The target is RNA binding motif protein 11 from Cyprinidae, or possibly one domain of it.

Target sequence: MYRDLDKTVLVGNIHSCVTEEILFELFLQAGPVDEVRIFRDGPQASYGCVYYKHAEAVPYAVELLNGIWLYGQPIKLQRKTGG

Starting binder: SKAMEMLRELLKEAKKFREKFRRVIEKILEEGEKSGSEKILLEGFREEFKEFEKFWEKARKKFEEIIKVAQ

Structure prediction before any mutation:
Amino acid sequence: MYRDLDKTVLVGNIHSCVTEEILFELFLQAGPVDEVRIFRDGPQASYGCVYYKHAEAVPYAVELLNGIWLYGQPIKLQRKTGG
Amino acid sequence: SKAMEMLRELLKEAKKFREKFRRVIEKILEEGEKSGSEKILLEGFREEFKEFEKFWEKARKKFEEIIKVAQ
């Protein structure tokens, strides 16, 4: 399934205790969410993608949630679009 | 232009709401993580999501109006 880049937020520095349910509910605070995926590629910190229903949520999510401490470490948000 | 003025107003309202809402989110995280219960954490978010959902739907409708005015 294609994911619109304008509706996608990359999430870095995710603590191992963070579940997809926690990430989903957290990002719901910025707007309706279609899907969340966490990729646990072995060692320390995981990363994830949040797919919003509306592109307008992406810049708001970054402003609202970037650097918020989740289980003692700050998540790092990046937009996939070139803007 | 009218569309730009409308957008600036919407962004100001969103910024005020975002500042207050972030502090609420931080408090929910602190209390839920301290409890050690994922259920308590998720329930806190779900209660706050209802308030945000109402705000977001209003903001989205205003944004759609701005796009139409700009055309």

Every structure and binding outcome here is computed, not measured.

## Round 1: position 21

Q: The starting binder has no reliable modelled placement on the target, so the contacts of F21, on its first helix, are unknown. If F21→Q were made, would binding suffer?

A: No, predicted binding improves greatly, and this variant becomes the working design. Q21 hydrogen-bonds to target Y60 and the backbone of target Q29, and rests against target L64. Its amide probably helps position the binder through bonds that a phenyl ring cannot form.

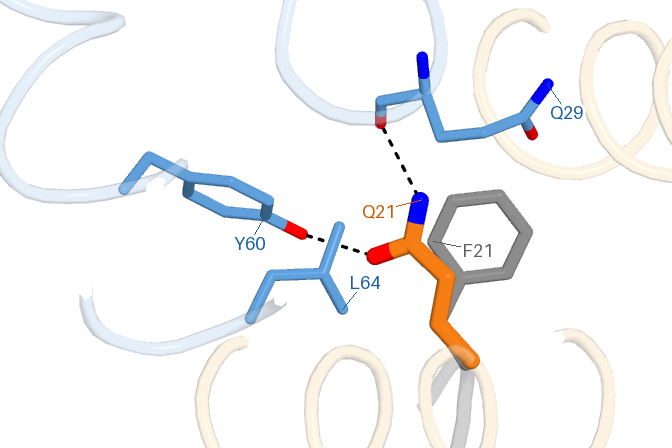
F21→Q, with the old side chain in gray, the new one in orange, and target Q29, Y60 and L64 in blue. In every panel, a dashed line is a polar contact in that particular model; only those that persist from model to model count as bonds in the text.

## Round 2: position 48

Q: E48, on the binder's second helix, only grazes target Q29. Should E48→N be avoided?

A: Not necessarily; it is predicted to be neutral, and the working design stays. N48 hydrogen-bonds to Q29, while binder I25 and F45 gain contact with target L65 and Q29, respectively. However, binder Q21 loses its hydrogen bonds and packing, so gains and losses may cancel.

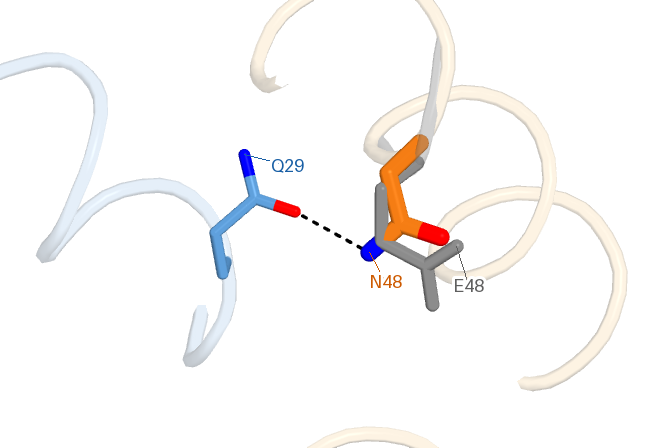
E48→N beside target Q29.

## Round 3: position 48 again

Q: Would E48→L, putting a hydrophobic side chain at that same glancing contact with target Q29, make the binder better?

A: Probably not; predicted binding looks unchanged, and E48 stays. L48 lies against Q29, but neither this packing nor asparagine's hydrogen bond brings a net benefit, which suggests a tolerant position.

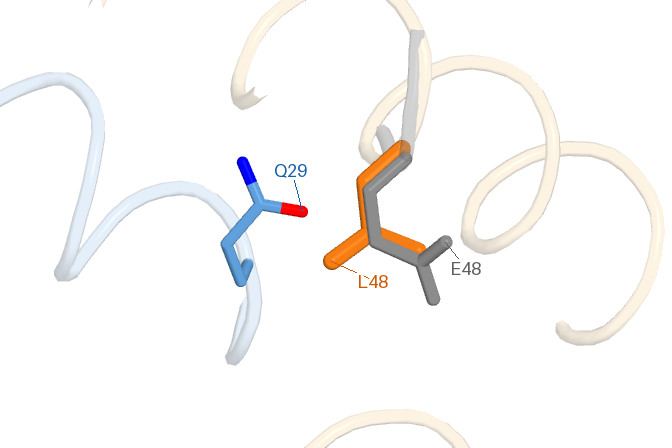
E48→L beside target Q29.

## Round 4: position 45

Q: F45, on the binder's second helix, sits against E25 and L26 of a target helix, and its backbone hydrogen-bonds to target Q29. Hypothetically, would F45→L make binding worse or better?

A: Better, by prediction, and L45 joins the working design. It keeps those contacts, and others appear elsewhere: binder L29 meets target L26, binder E33 meets target L70, and binder L41 meets target Y71. The smaller hydrophobic side chain may let both binder helices settle closer to the target.

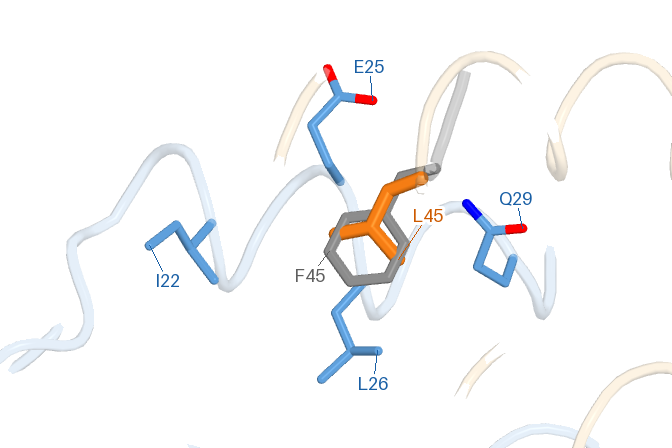
F45→L among target I22, E25, L26 and Q29.

## Round 5: positions 21 and 49

Q: Binder Q21 bonds to target Q29 and Y60 and touches L64. F49, on the binder's second helix, leans on target L28 and bonds through its backbone to Q29. Does Q21→L + F49→Y strengthen binding?

A: No, modelled binding gets weaker, and neither replacement is kept. L21 still touches L64 and Y49 still touches L28, but the hydrogen bonds at both positions disappear. That loss is a plausible cause, though this round cannot divide the blame.

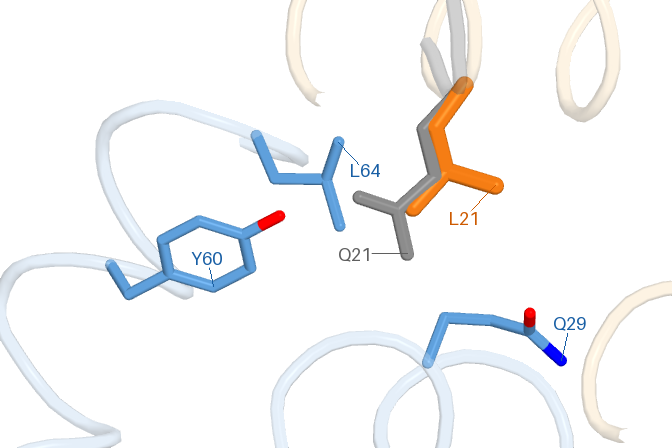
Q21→L with target Q29, Y60 and L64.

## Round 6: positions 14 and 49

Q: A14, on the binder's first helix, has no lasting target contact, while binder F49 meets target L28 and Q29. Suppose someone swapped in A14→I + F49→K. Would that be an upgrade?

A: Yes, a large predicted upgrade, and both enter the working design. I14 just brushes target Y60, and K49 retains the L28 packing and the backbone bond to Q29. These contacts do not explain so large a gain. Lysine may suit the neighborhood of acidic target E25, and isoleucine adds hydrophobic bulk, but neither can be credited alone.

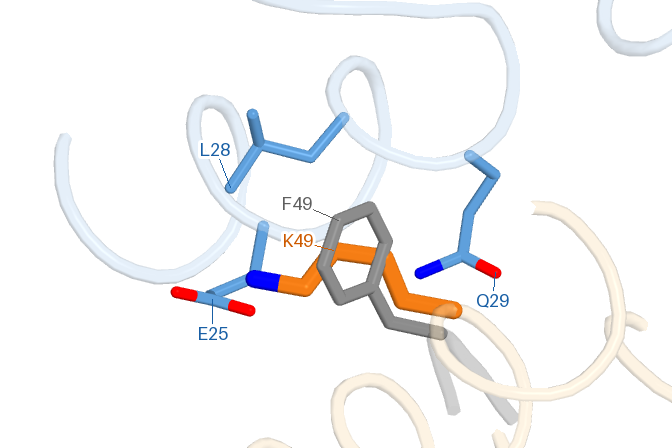
F49→K near target E25, L28 and Q29.

## Round 7: positions 40 and 52

Q: On the binder's second helix, I40 makes no consistent target contact, whereas F52 covers target Q29, A30, G31 and Y60. If I40→V + F52→V were made, would binding suffer?

A: No, it is expected to hold steady, and the working design is unchanged. V40 also makes no consistent contact, V52 only skims Q29, and binder K49 loses its backbone bond to Q29. The ring's broad contact seems dispensable, at least in this pairing.

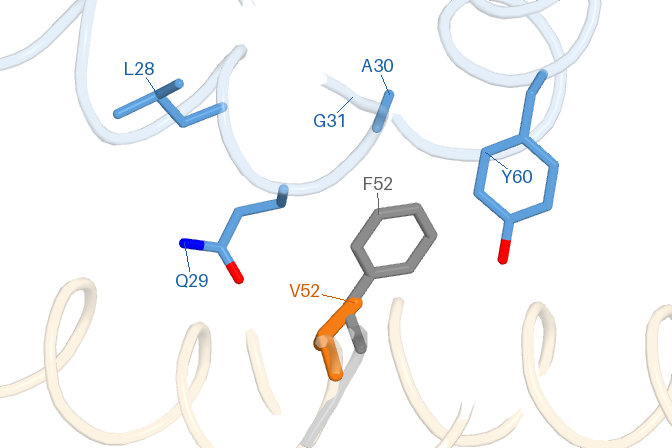
F52→V facing target L28, Q29, A30, G31 and Y60.

## Round 8: position 21 on its own

Q: Binder Q21 still hydrogen-bonds to the target's Y60 and Q29 backbone, and lies against its L64. Should Q21→L alone be avoided?

A: Yes, predicted binding drops sharply, so Q21 stays. Leucine keeps the L64 contact but forms neither hydrogen bond, and binder K49 loses its backbone bond to Q29. With both leucine and phenylalanine faring poorly here, the polar amide appears to be what matters.

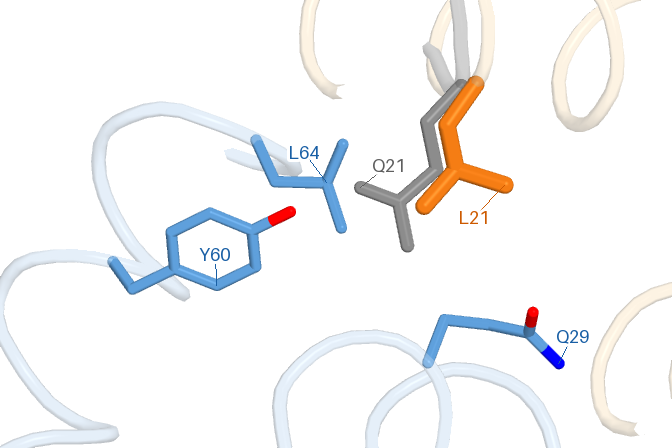
The lone Q21→L replacement beside target Q29, Y60 and L64.

## Round 9: position 18

Q: R18, on the binder's first helix, lies along Y60, E63 and L64 of a target helix. Would R18→W make the binder better?

A: Probably not; it looks far worse in the prediction, and R18 is retained. W18 touches Y60 and L64 but not E63. Binder K49 also loses its backbone bond to target Q29, and binder F52 parts from target G31. A flexible, positive side chain probably fits beside acidic E63 better than a rigid, bulky ring.

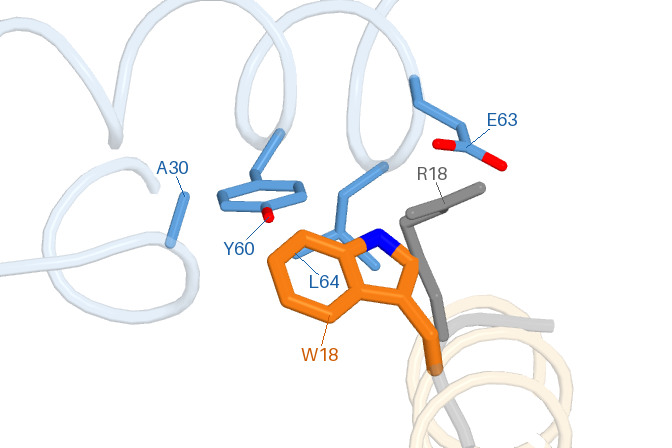
R18→W with target A30, Y60, E63 and L64.

## Round 10: position 25

Q: I25, on the binder's first helix, nestles against target Q29, L64 and I68. Hypothetically, would I25→K make binding worse or better?

A: Much worse, as computed, and I25 stays. The variant cannot be reliably placed on the target, so its contacts are unknown. A likely cause is the cost of burying a charge against hydrophobic L64 and I68.

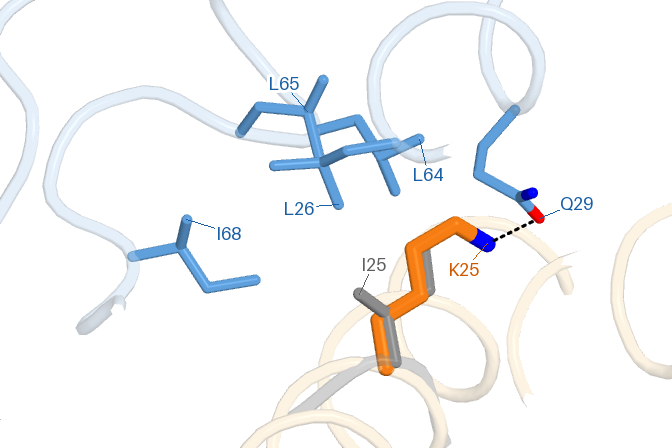
I25→K and target L26, Q29, L64, L65 and I68.

## Round 11: position 45 again

Q: Binder L45 contacts target E25 and L26, with a backbone hydrogen bond to target Q29. Does L45→I strengthen binding?

A: No, predicted binding gets weaker, and the working design keeps L45. I45 preserves the E25 contact and the backbone bond but no longer reaches L26. Isoleucine branches closer to the backbone, and since phenylalanine also trails leucine, this site seems to select for shape as well as hydrophobicity.

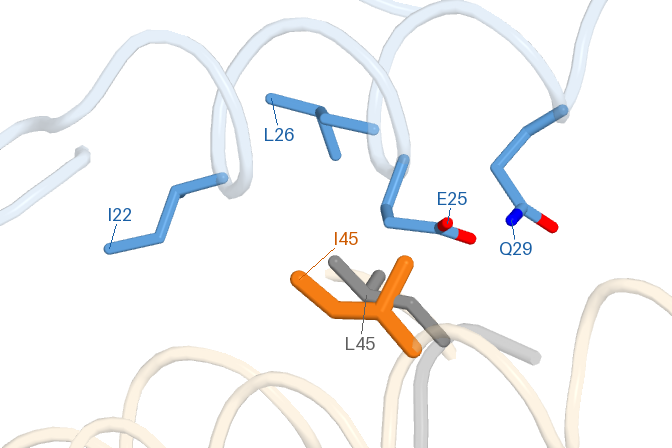
L45→I among target I22, E25, L26 and Q29.

## Round 12: position 46

Q: R46, on the binder's second helix, rests on target E25 and forms a salt bridge with it. Suppose someone swapped in R46→K. Would that be an upgrade?

A: No, the prediction is more of a wash, and R46 remains. K46 touches E25 without the salt bridge, while binder I14 settles against target Y60. Either the bridge contributes little or the added packing offsets its loss.

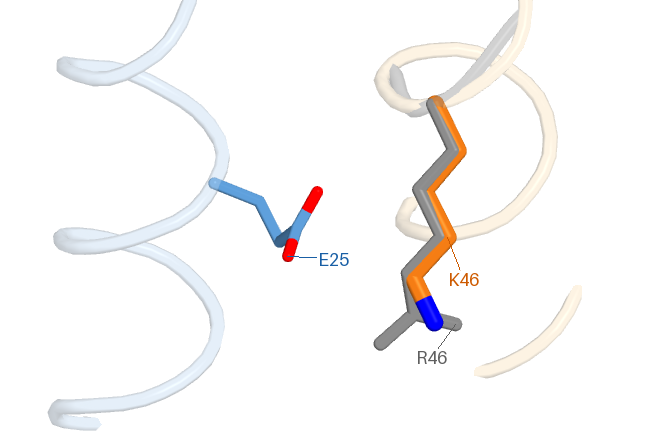
R46→K beside target E25.

## Round 13: positions 49 and 52

Q: Binder K49 touches target L28 and bonds through its backbone to target Q29, while binder F52 spans target Q29, A30, G31 and Y60. If K49→R + F52→V were made, would binding suffer?

A: No, computed binding holds steady, and the pair is not carried forward. R49 keeps the L28 contact and gains a salt bridge to target E25, but loses the backbone bond. V52 scarcely reaches Q29. The bridge might compensate for lost packing, although round 7 tolerates V52 without it.

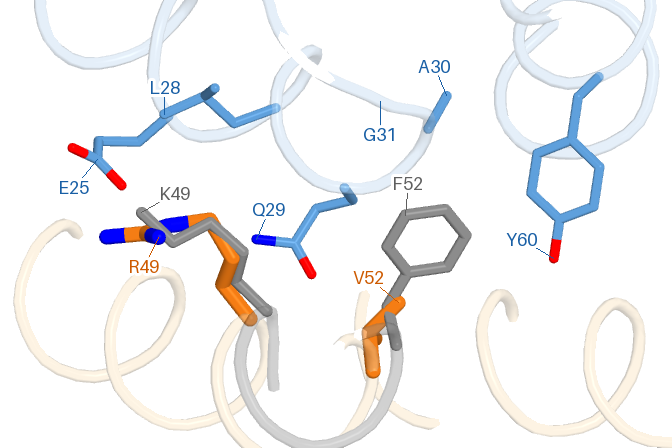
K49→R + F52→V with target E25, L28, Q29, A30, G31 and Y60.

## Round 14: positions 42 and 48

Q: On the binder's second helix, L42 presses against target E21, I22 and E25, and E48 grazes target Q29. Should L42→Y + E48→Q be avoided?

A: Not necessarily; it is modelled as neutral, leaving the working design as it is. Y42 keeps I22 and E25 but loses E21, and Q48 still grazes Q29. Binder F52 loses contact with target G31. Binder E38 gives up a hydrogen bond to target T19 but also escapes the like charge of E21, so these effects may balance.

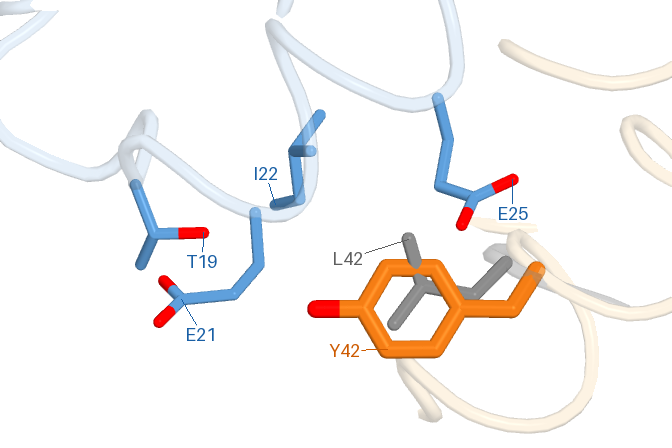
L42→Y near target T19, E21, I22 and E25.

## Round 15: position 46 again

Q: Binder R46 pairs with the negative charge of target E25. Would reversing its charge with R46→D make the binder better?

A: Probably not; predicted binding looks unchanged, and R46 stays. D46 puts a like charge near E25 but also bonds to it through the binder backbone, and binder I14 again packs against target Y60. With arginine, lysine and aspartate all faring alike, charge here seems unimportant, perhaps because water screens it.

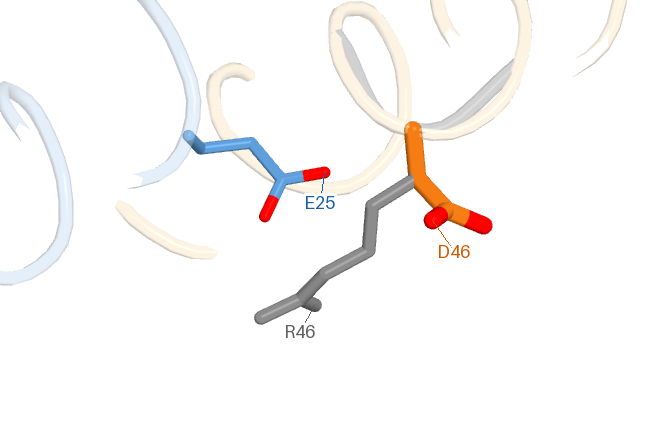
R46→D beside target E25.

## Round 16: positions 25 and 33

Q: On the binder's first helix, I25 contacts target Q29, L64 and I68, while E33 lies against Y71 in a target loop and hydrogen-bonds to its backbone. Hypothetically, would I25→N + E33→K make binding worse or better?

A: Far worse, by prediction, and neither is kept. No dependable placement emerges from which to read new contacts. A polar residue at position 25 could be enough to explain this, in line with round 10, but the effect of E33→K is not isolated.

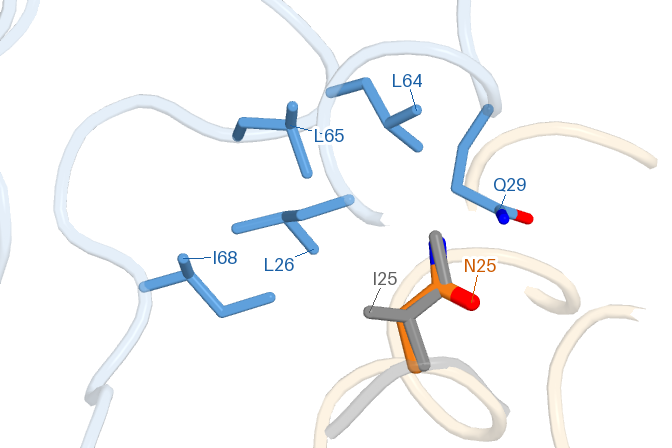
I25→N, with the variant overlaid on the working design's placement, near target L26, Q29, L64, L65 and I68.

## What this target wants

The best design of the series carries A14→I + F21→Q + F45→L + F49→K. It ranks far above the start in predicted binding, and its interface is modelled with confidence.

Final binder: SKAMEMLRELLKEIKKFREKQRRVIEKILEEGEKSGSEKILLEGLREEKKEFEKFWEKARKKFEEIIKVAQ

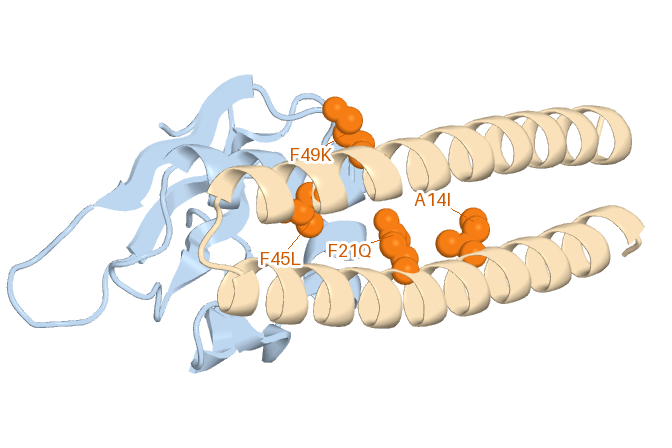
The whole final complex, with the target in pale blue, the binder in pale orange, and side chains that differ from the start as orange spheres.

On the binder's first helix, the predictions favor glutamine at 21 to hydrogen-bond with target Y60 and the Q29 backbone, hydrophobic isoleucine at 25 against target L64 and I68, and arginine at 18 along target Y60, E63 and L64. On the second helix, they favor leucine at 45, against target E25 and L26, over phenylalanine or isoleucine. Binder I14 and K49 are favored as a pair. Binder R22, E26, L29, E33, E38, L41 and W56 also line the interface, but none is tested alone.

The predictions argue against nonpolar replacements at binder position 21, tryptophan at 18, and lysine or probably other polar residues at 25. They tolerate the replacements tried at 46 and 48 and, within pairs, at 40, 42 and 52. An added hydrogen bond or salt bridge along the second helix brings no net predicted gain in these variants, so the priority is to preserve the polar contacts at 21 and the side-chain fit at 18, 25 and 45.